A lysine gives this site its character: it sits on a helix of the target, its positive charge surrounded by the greasy side chains of methionine, isoleucine and valine. A binder therefore has to satisfy a charge and cover a hydrophobic surface in the same small area. The target is the sce7725 family protein from Burkholderia pseudomallei, and the binder is a nanobody that meets it through three loops, CDR1, CDR2 and CDR3. All structures and outcomes here are model-based predictions, and none has been tested by experiment.

Target sequence: MYYPYLYARRGEVLAFRDVVNQLKADGTVIPVLEPVSSNISSLRLALDAAKKAAQPAYVVINPFLGKFKDVDDATKAWMIDAVSIVKSNPFVRPTFIAGQNETLPQLRAFVKAWGGREAGVTCPLR

Starting nanobody sequence: QVQLVESGGGLVQVGGSLRLSCVVSGSDFENSFIGWYRQAPGKRREMVADIFNPGFANYAGSVKGRFTISRDNAKKTSYLQMNNVKPEDTGVYYCRLFPNSAYWGQGTQVTVSS

Predicted structure:
């Protein structure tokens, strides 16, 4: 089972969209996407294509890199949209990234909200 | 229609504690940020803390380590636990939903006395 880790920039997300059918045929490749841009549009297009292909993907829903270093209206709107995508797309596996001053209450809340479905926990490489 | 009702304000001594509540009705509470803001006399309204399900919380630097925001989705309620209060925490405290920024509560007064 391979879990390629991608930062979800426009180019990487659209490349995932373009190869999604090749990934789904094997079932042994499940990508992990970490958002770094508050632009939901490319991510939504790629996850819609993944849904149509029945291709699972792990998506970090508590991002902290790139645009997400700042908490503002754009990043909050992104988080609302991301949760909506997770709720409407069973092939998206919500993922918690640990190791950035996260508290045990944050992880407990994630598990309470998502522990009834396929979900992920990951750590940053550094 | 959305209603937000703040409660729990009052007089508290410096170093003391107070817990504010915000009850929300008529909204998709689970899919919104709920935030606490405050306004001292003659000052602009400022963010204190906000929280999104599943429990992602943000705090203003001036309250980190002293205030804790929480939410109970079943009760459609947010709580602001204020510990080790200071005179600068005096003001009217409001709750607010995001993205529906037109929806504010009426506010609850917190007065920190020495």
């Amino acid at each position: 089972m391979y879990y390629p880790y991608l930062y979800a920039r426009r180019g990487e997300v659209l490349a995932f969209r373009d190869v999604v059918n090749q990934l789904k045929a094997d079932g042994t490749v499940i990508p992990v996407l970490e958002p770094v841009s508050s632009n939901i549009s490319s991510l939504r297009l790629a996850l819609d294509a993944a849904k149509k292909a029945a291709q699972p993907a792990y998506v970090v829903i508590n991002p902290f890199l790139g645009k997400f270093k700042d908490v503002d209206d754009a990043t909050k709107a992104w988080m609302i949209d991301a949760v909506s995508i997770v709720k409407s797309n069973p092939f998206v596996r919500p993922t918690f990234i640990a190791g950035q001053n996260e508290t045990l209450p944050q992880l407990r809340a994630f598990v309470k909200a998502w522990g009834g479905r396929e979900a992920g926990v990951t750590c940053p490489l550094r | 229609q959305v209603q937000l009702v703040e409660s729990g304000g009052g007089l508290v001594q410096v170093g003391g504690s107070l817990r504010l509540s915000c009850v929300v009705s008529g909204s998709d509470f689970e899919n919104s940020f709920i935030g606490w803001y405050r306004q001292a006399p003659g000052k602009r309204r400022e963010m204190v803390a906000d929280i999104f399900n599943p429990g992602f919380a943000n705090y203003a630097g001036s309250v980190k380590g002293r205030f804790t925001i929480s939410r109970d989705n079943a009760k459609k309620t947010s709580y602001l636990q204020m510990n080790n209060v200071k005179p600068e925490d005096t003001g009217v405290y409001y709750c607010r939903l995001f993205p529906n920024s037109a929806y504010w509560g009426q506010g609850t007064q917190v007065t920190v006395s020495s």

Numbering runs sequentially along each chain. The lysine is the target's Lys76. In the starting model, the binder's Asp50 (CDR2) formed a salt bridge with it, while Phe33 (CDR1) and Phe98 (CDR3) packed against it and its helical neighbors. Phe52 (CDR2) covered the target's Met79, Ile80 and Val83, and Phe56 (CDR2) lay on Asn62, Met79 and Phe96. Pro54 and Asn58, also in CDR2, touched Ala109 and Val71 respectively, and Glu30 (CDR1) formed a salt bridge with Lys87. This design was the first baseline; a variant replaced it as the baseline only by scoring above it.

The variant D50N, P54L, G55K scored far below the baseline. All three replacements are in CDR2. Asp50 had bridged the target's Lys76, Pro54 had packed on Ala109, and Gly55 had only grazed that same alanine. The variant's pose was too uncertain for its new contacts to be read. One likely factor is that asparagine carries no charge, so it could not have kept the salt bridge to Lys76, but the three changes were not separated.

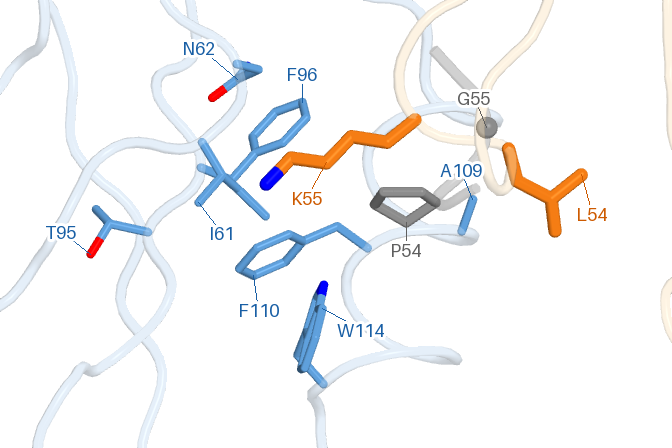
Close-up of P54L and G55K, laid onto the earlier design's pose, with the old side chains in gray, the new ones in orange and target residues including Ile61, Phe96, Ala109 and Phe110 in blue. Only one of the repeated predictions is pictured each time, with dashes for its possible hydrogen bonds; the description keeps to bonds found in a majority of the models.

The variant G55A, F98I scored below the baseline. In CDR2, Ala55 gained packing on the target's Gln106 and Phe110. In CDR3, Phe98 had lain across Asp73, Lys76 and Ile80, whereas Ile98 kept only Lys76. Arg96, an unchanged CDR3 residue, picked up a salt bridge with Asp73. The loss at position 98 may have outweighed these gains, since isoleucine is smaller than phenylalanine and lacks its aromatic ring.

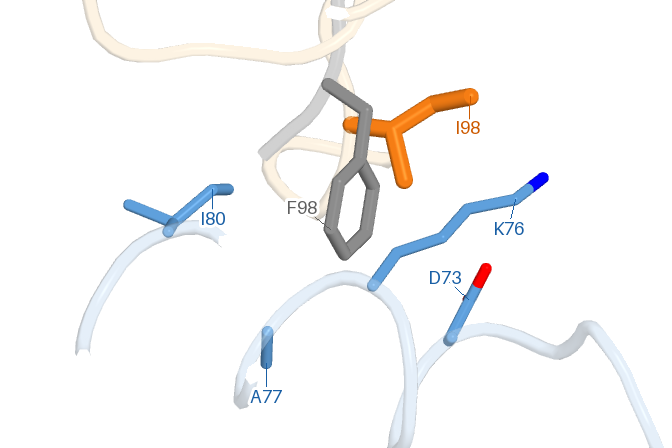
Close-up of F98I with the target's Asp73, Lys76, Ala77 and Ile80.

The variant D50Y, P99I scored about level with the baseline, which was kept. Tyr50 gave up the salt bridge to the target's Lys76 but packed on that lysine and on Val71. In CDR3, Ile99 touched Ile80 as lightly as Pro99 had. The whole pose shifted: the binder's Asn31 (CDR1) now packed on Ile80 and Val83, and its side chain hydrogen-bonded to the backbone of Ile80, while Asn58 lost Val71. Tyrosine's aromatic ring may have partly made up for the missing charge, though the shift makes any such accounting uncertain.

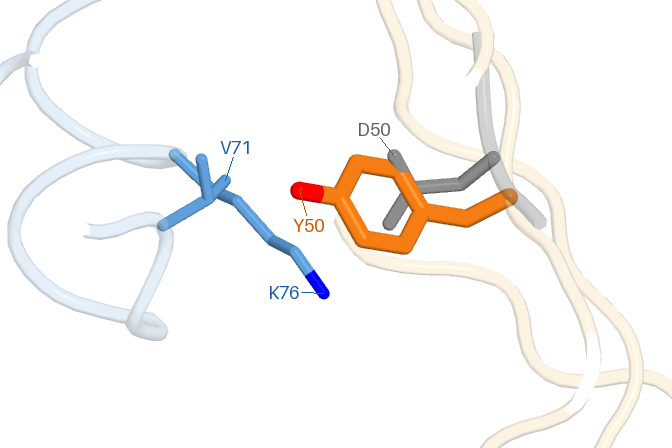
Close-up of D50Y with the target's Val71 and Lys76.

The variant D50L, G55Y, F98N scored far below the baseline. It touched three parts of the interface at once: the salt bridge from Asp50 to the target's Lys76, the light contact of Gly55 with Ala109, and the packing of Phe98 on Asp73, Lys76 and Ile80. No dependable pose emerged, so the fate of each contact is unknown. Leucine cannot pair with a lysine's charge, and asparagine offers far less hydrophobic surface than phenylalanine; either loss could have contributed.

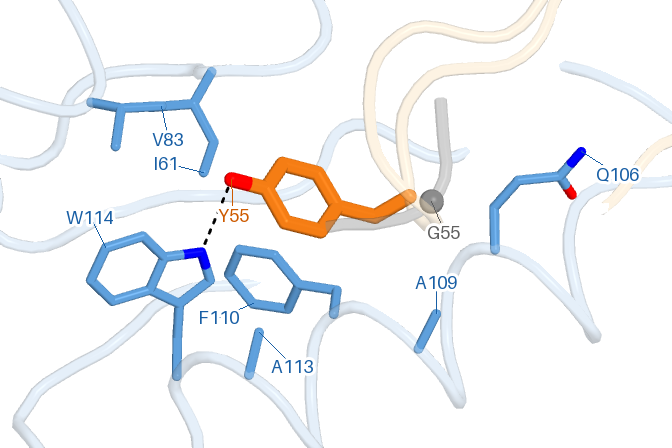
Close-up of G55Y with target residues including Ile61, Val83, Gln106, Ala109 and Phe110.

The variant N31I, F33M, F98L scored far below the baseline. Asn31 and Phe33 are in CDR1, where the first had only brushed the target's Ile80 and Lys87 and the second had packed on Lys76, Met79 and Ile80. Phe98, in CDR3, had covered Asp73, Lys76 and Ile80. The model could not settle the variant on the target. Both phenylalanines became flexible, non-aromatic side chains, which may have weakened the cover over Lys76, but the result cannot be assigned to either one.

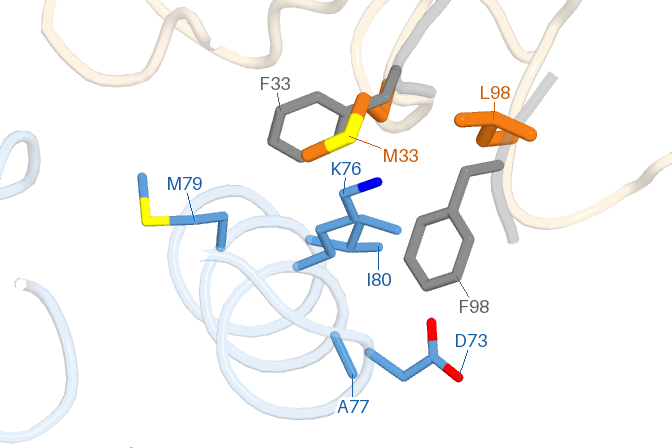
Close-up of F98L and F33M with the target's Asp73, Lys76, Ala77, Met79 and Ile80.

The variant D50Y, F56E, A57S scored far below the baseline. All three positions are in CDR2. Phe56 had packed on the target's Asn62, Met79 and Phe96, Asp50 had bridged Lys76, and Ala57 had made slight contact with Gln106. The placement of this variant was not reliable. D50Y had already appeared in a variant that held level, so suspicion falls more on the other two; F56E would set a negative charge beside the hydrophobic Met79 and Phe96.

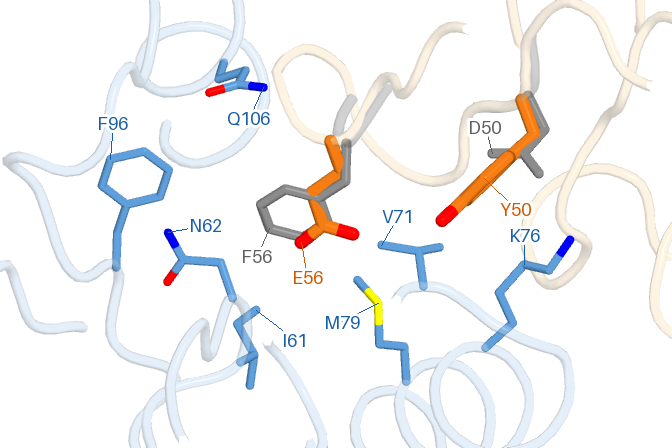
Close-up of D50Y and F56E, laid onto the earlier design's pose, with target residues including Asn62, Val71, Lys76, Met79 and Phe96.

The variant F33Y, F52W, F56I scored far below the baseline. It altered three phenylalanines that together covered much of the target's hydrophobic surface: Phe33 on Lys76, Met79 and Ile80; Phe52 on Met79, Ile80 and Val83; and Phe56 on Asn62, Met79 and Phe96. The new contacts could not be read with confidence. Each replacement keeps some hydrophobic character, so polarity alone is a poor explanation, and the cause remains open.

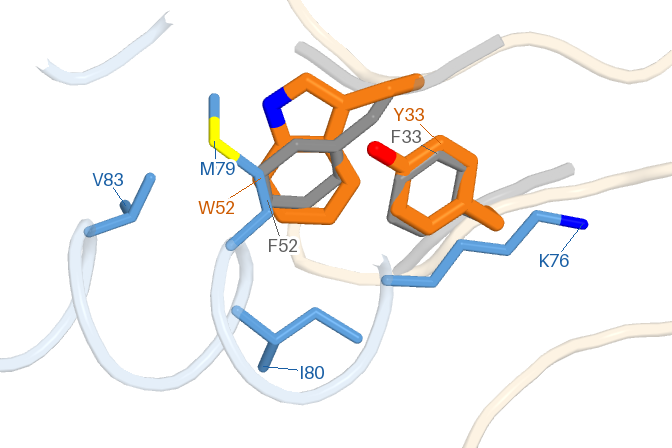
Close-up of F33Y and F52W with the target's Lys76, Met79, Ile80 and Val83.

The variant F33G, F52L, A57G scored far below the baseline. Phe33 and Phe52 had both rested on the target's Met79 and Ile80, with Phe33 also reaching Lys76 and Phe52 reaching Val83. Ala57 had barely met Gln106. Again the modeled placement was unreliable. Glycine has no side chain with which to cover Lys76, so F33G probably left a gap there, although F52L and A57G may have added to the damage.

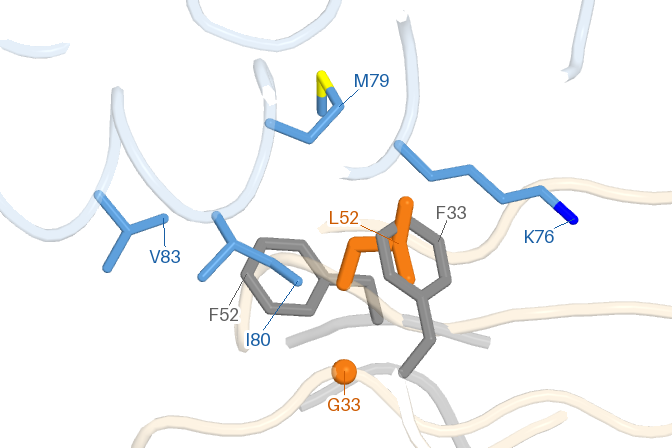
Close-up of F52L and F33G with the target's Lys76, Met79, Ile80 and Val83.

The variant F33L, N58T, F98W scored far below the baseline. Phe33 and Phe98 had flanked the target's Lys76 from CDR1 and CDR3, and Asn58, in CDR2, had packed on Val71. How the replacements would sit is unclear, because the pose was not trustworthy. Tryptophan is aromatic like phenylalanine but bulkier, so it may not fit the space at position 98; the loss of the ring at 33 is an equally possible cause.

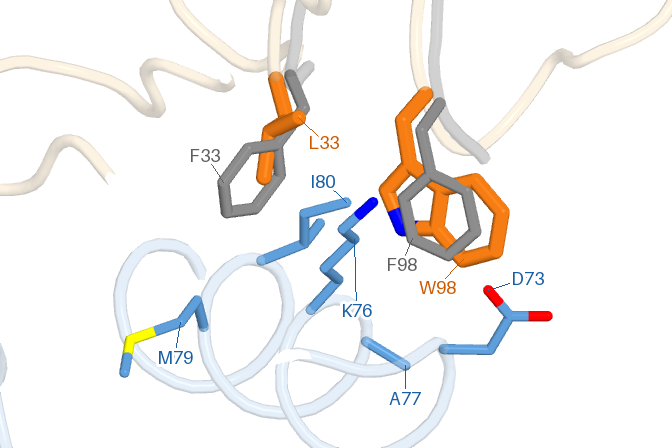
Close-up of F98W and F33L with the target's Asp73, Lys76, Ala77, Met79 and Ile80.

The variant P54K, G55F, F98L scored below the baseline. Lys54 kept the contact with the target's Ala109, and Phe55 spread over Ile61, Gln106, Ala109, Phe110 and Trp114, where Gly55 had touched only Ala109. At the other end of the site, Leu98 held on to Lys76 but lost Asp73 and Ile80, and Phe52 lost Met79. The broad new packing by Phe55 did not lift the score. The weaker cover from the smaller, non-aromatic Leu98 may be part of the reason.

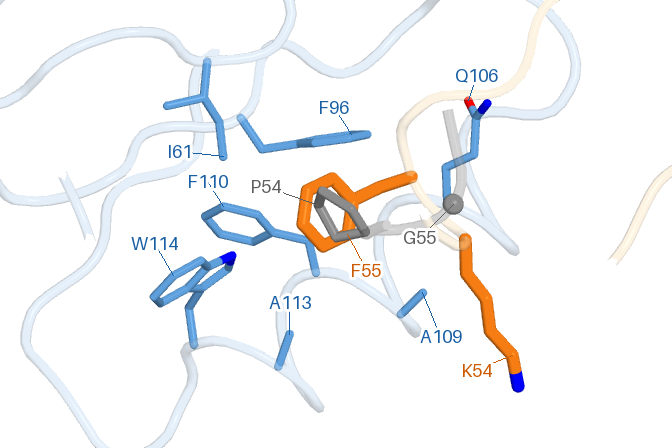
Close-up of G55F and P54K with target residues including Ile61, Gln106, Ala109, Phe110 and Trp114.

The variant D50Q, P54V scored far below the baseline. Both replacements are in CDR2, where Asp50 had bridged the target's Lys76 and Pro54 had packed on Ala109. The variant had no pose firm enough to interpret. Glutamine is polar but neutral, so the salt bridge could not have survived, and this may account for some of the drop. P54V was not tested alone.

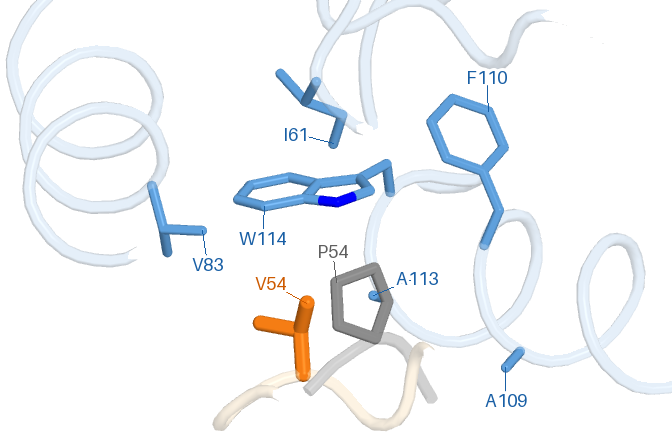
Close-up of P54V with target residues including Ile61, Val83, Ala109, Phe110 and Trp114.

The variant F52N, P54D, F98T scored far below the baseline. Phe52 had covered the target's Met79, Ile80 and Val83, Pro54 had lain on Ala109, and Phe98 had packed on Asp73, Lys76 and Ile80. With these replacements the model lost its confidence in where the nanobody sits. All three new side chains are more polar than the old ones, a poor match for the hydrophobic parts of this surface.

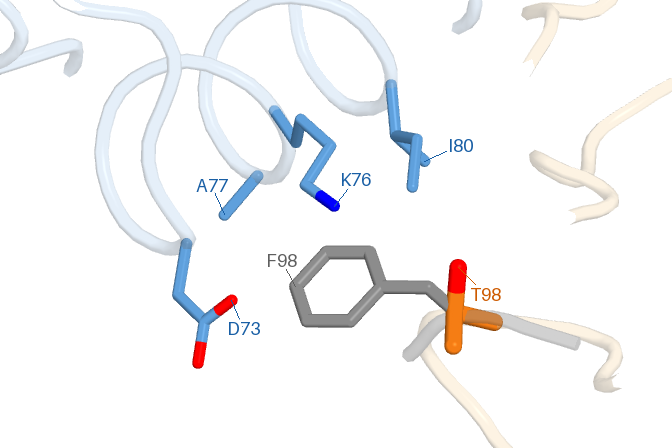
Close-up of F98T, laid onto the earlier design's pose, with the target's Asp73, Lys76, Ala77 and Ile80.

The variant F33Y, D50R, F98K scored far below the baseline. All three positions had contacted the target's Lys76: Phe33 and Phe98 by packing, Asp50 through its salt bridge. The resulting pose was too doubtful to show what replaced those contacts. D50R and F98K both bring positive charge toward a lysine, so repulsion is a plausible reason, with the share due to F33Y unknown.

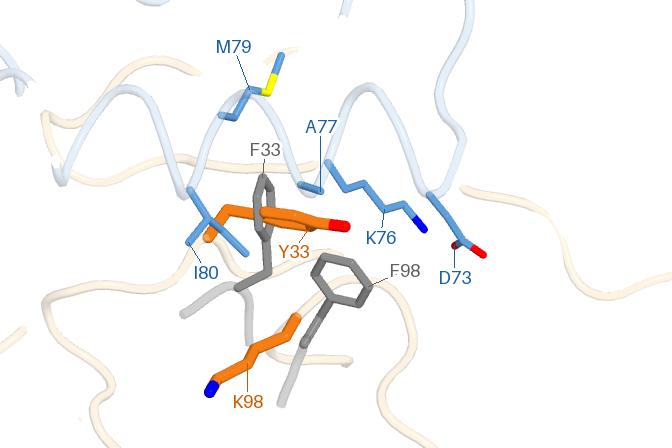
Close-up of F98K and F33Y with the target's Asp73, Lys76, Ala77, Met79 and Ile80.

The variant F33W, A57I, P99H scored above the baseline. In CDR1, Trp33 kept the target's Lys76, Met79 and Ile80, added Val71, and formed a hydrogen bond from its side chain to the backbone of Lys76. In CDR2, residue 57 had only grazed Gln106 as alanine; as isoleucine, it hydrogen-bonded to Gln106 through its own backbone. His99, in CDR3, touched Ile80 as faintly as Pro99 had. Arg96 gained a salt bridge with Asp73, at the cost of lying close to the like-charged Lys76. Tryptophan's larger ring system, with a polar group that phenylalanine lacks, may explain part of the gain, but the three replacements came together. All three were carried forward in the new baseline.

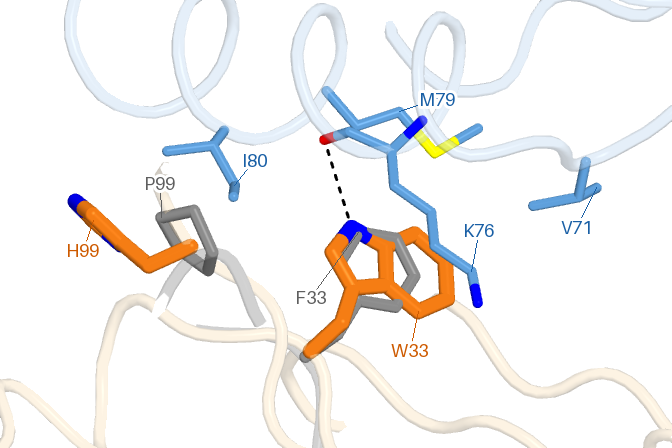
Close-up of F33W and P99H with the target's Val71, Lys76, Met79 and Ile80.

The variant G55A, F56L scored above the baseline. Both replacements are in CDR2. Gly55 had brushed the target's Gln106 and Ala109, whereas Ala55 packed on Ala109 and Phe110. Phe56 had lain on Ile61, Asn62 and Met79, and Leu56 kept only Asn62. Trp33 also lost Val71, and Phe52 lost Met79. With more packing lost than gained, the contacts do not account for the improvement, though alanine's small methyl group does offer the hydrophobic Phe110 something to pack against. Both replacements joined F33W, A57I and P99H in the baseline.

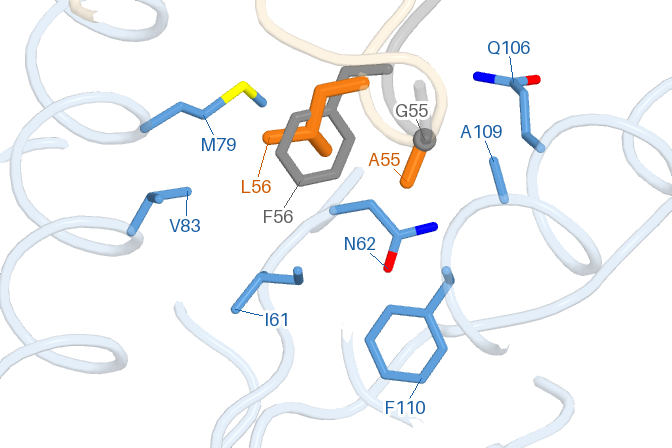
Close-up of F56L and G55A with target residues including Ile61, Asn62, Met79, Ala109 and Phe110.

The variant D50M, F52L, L56V scored far below the baseline. In this baseline Asp50 both packed on the target's Lys76 and bridged it, Phe52 packed on Ile80 and Val83, and Leu56 held Asn62. The modeled pose offered no firm contacts to compare. Methionine might still pack on a lysine, but it has no charge to pair with it, which could explain part of the fall. F52L and L56V, which both trim a hydrophobic side chain, remain possible contributors.

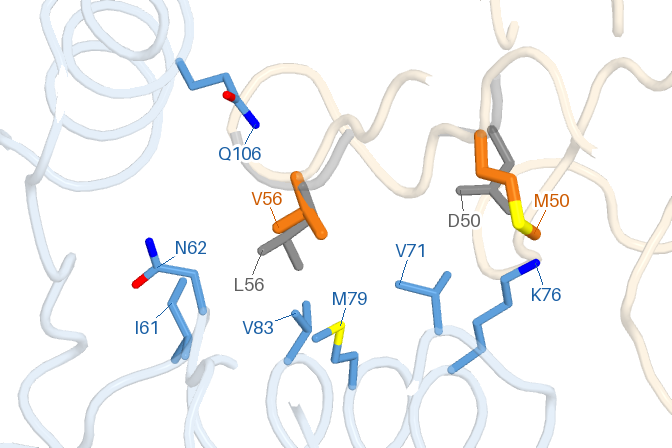
Close-up of D50M and L56V, laid onto the earlier design's pose, with target residues including Asn62, Val71, Lys76, Met79 and Gln106.

The variant N31E, D50W scored far below the baseline. This time the contacts could be read. In CDR1, Asn31 had only grazed the target's Ile80, while Glu31 formed a salt bridge with Lys87. In CDR2, Trp50 packed on Val71 but lost both the packing on Lys76 and the salt bridge to it. Phe52 gained Met79 and Phe98 gained Ile80, but the framework residue Tyr37 lost its hydrogen bond to Lys76, Ala55 lost Ala109, and Asn58 lost Val71. A new charge pair at Lys87 apparently did not make up for leaving Lys76 without its partner.

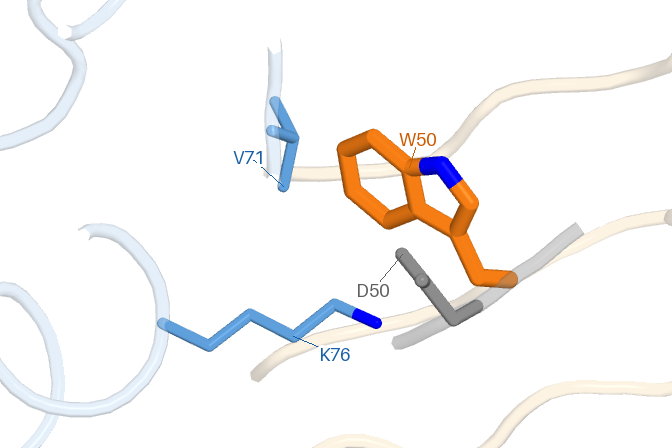
Close-up of D50W with the target's Val71 and Lys76.

The best design overall therefore carries F33W, G55A, F56L, A57I and P99H, and it scored far above the starting nanobody. Confidence in its modeled interface is moderate.

Final nanobody sequence: QVQLVESGGGLVQVGGSLRLSCVVSGSDFENSWIGWYRQAPGKRREMVADIFNPALINYAGSVKGRFTISRDNAKKTSYLQMNNVKPEDTGVYYCRLFHNSAYWGQGTQVTVSS

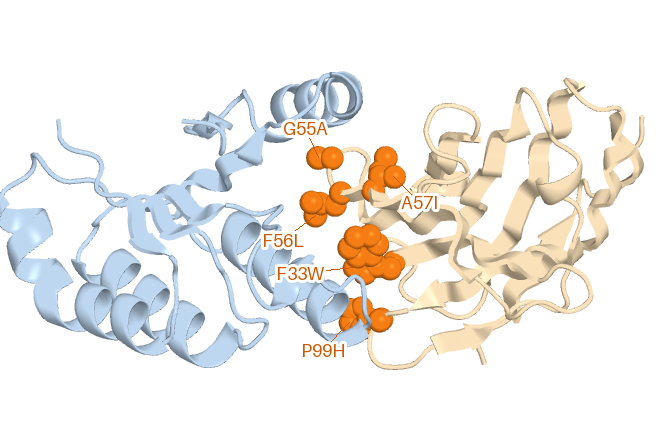
The whole final complex, with the target in pale blue, the binder in pale orange and the side chains that differ from the start as orange spheres.

Taken together, the predictions favor a binder built around the target's Lys76. Position 50 should be acidic: aspartate supplies the salt bridge, and every replacement there came with a large drop except tyrosine, which held level once alongside P99I. Extra positive charge near this lysine is best avoided, although Arg96 appears tolerable while it pairs with Asp73.

Around that charge, the predictions favor large aromatic side chains, each suited to its place. Tryptophan is the preferred choice at 33, where it reaches the backbone of Lys76 as well as the helix's hydrophobic side chains. Phenylalanine is preferred at 52 and 98. No variant that changed either one scored above its baseline, and tryptophan did not help at either position, so bulk alone is not the answer. Because these replacements always came in company, the evidence for each position is suggestive, not conclusive.

The rest of CDR2 calls for a modest touch. Proline at 54 and asparagine at 58 are best kept, on thin evidence. Alanine suits 55, though it also appeared in a variant that scored lower; larger side chains there never helped, even when phenylalanine packed widely. At 56, leucine is favored over phenylalanine only as part of a pair, while glutamate, isoleucine and valine all appeared in variants that fell far. Isoleucine at 57 accompanied a backbone hydrogen bond to Gln106, whereas serine and glycine came with large drops. In CDR3, position 99 seems permissive, since its contact stayed slight with proline, isoleucine or histidine. Above all, the predictions advise against trading the contacts at Lys76 for new ones at the edge of the site.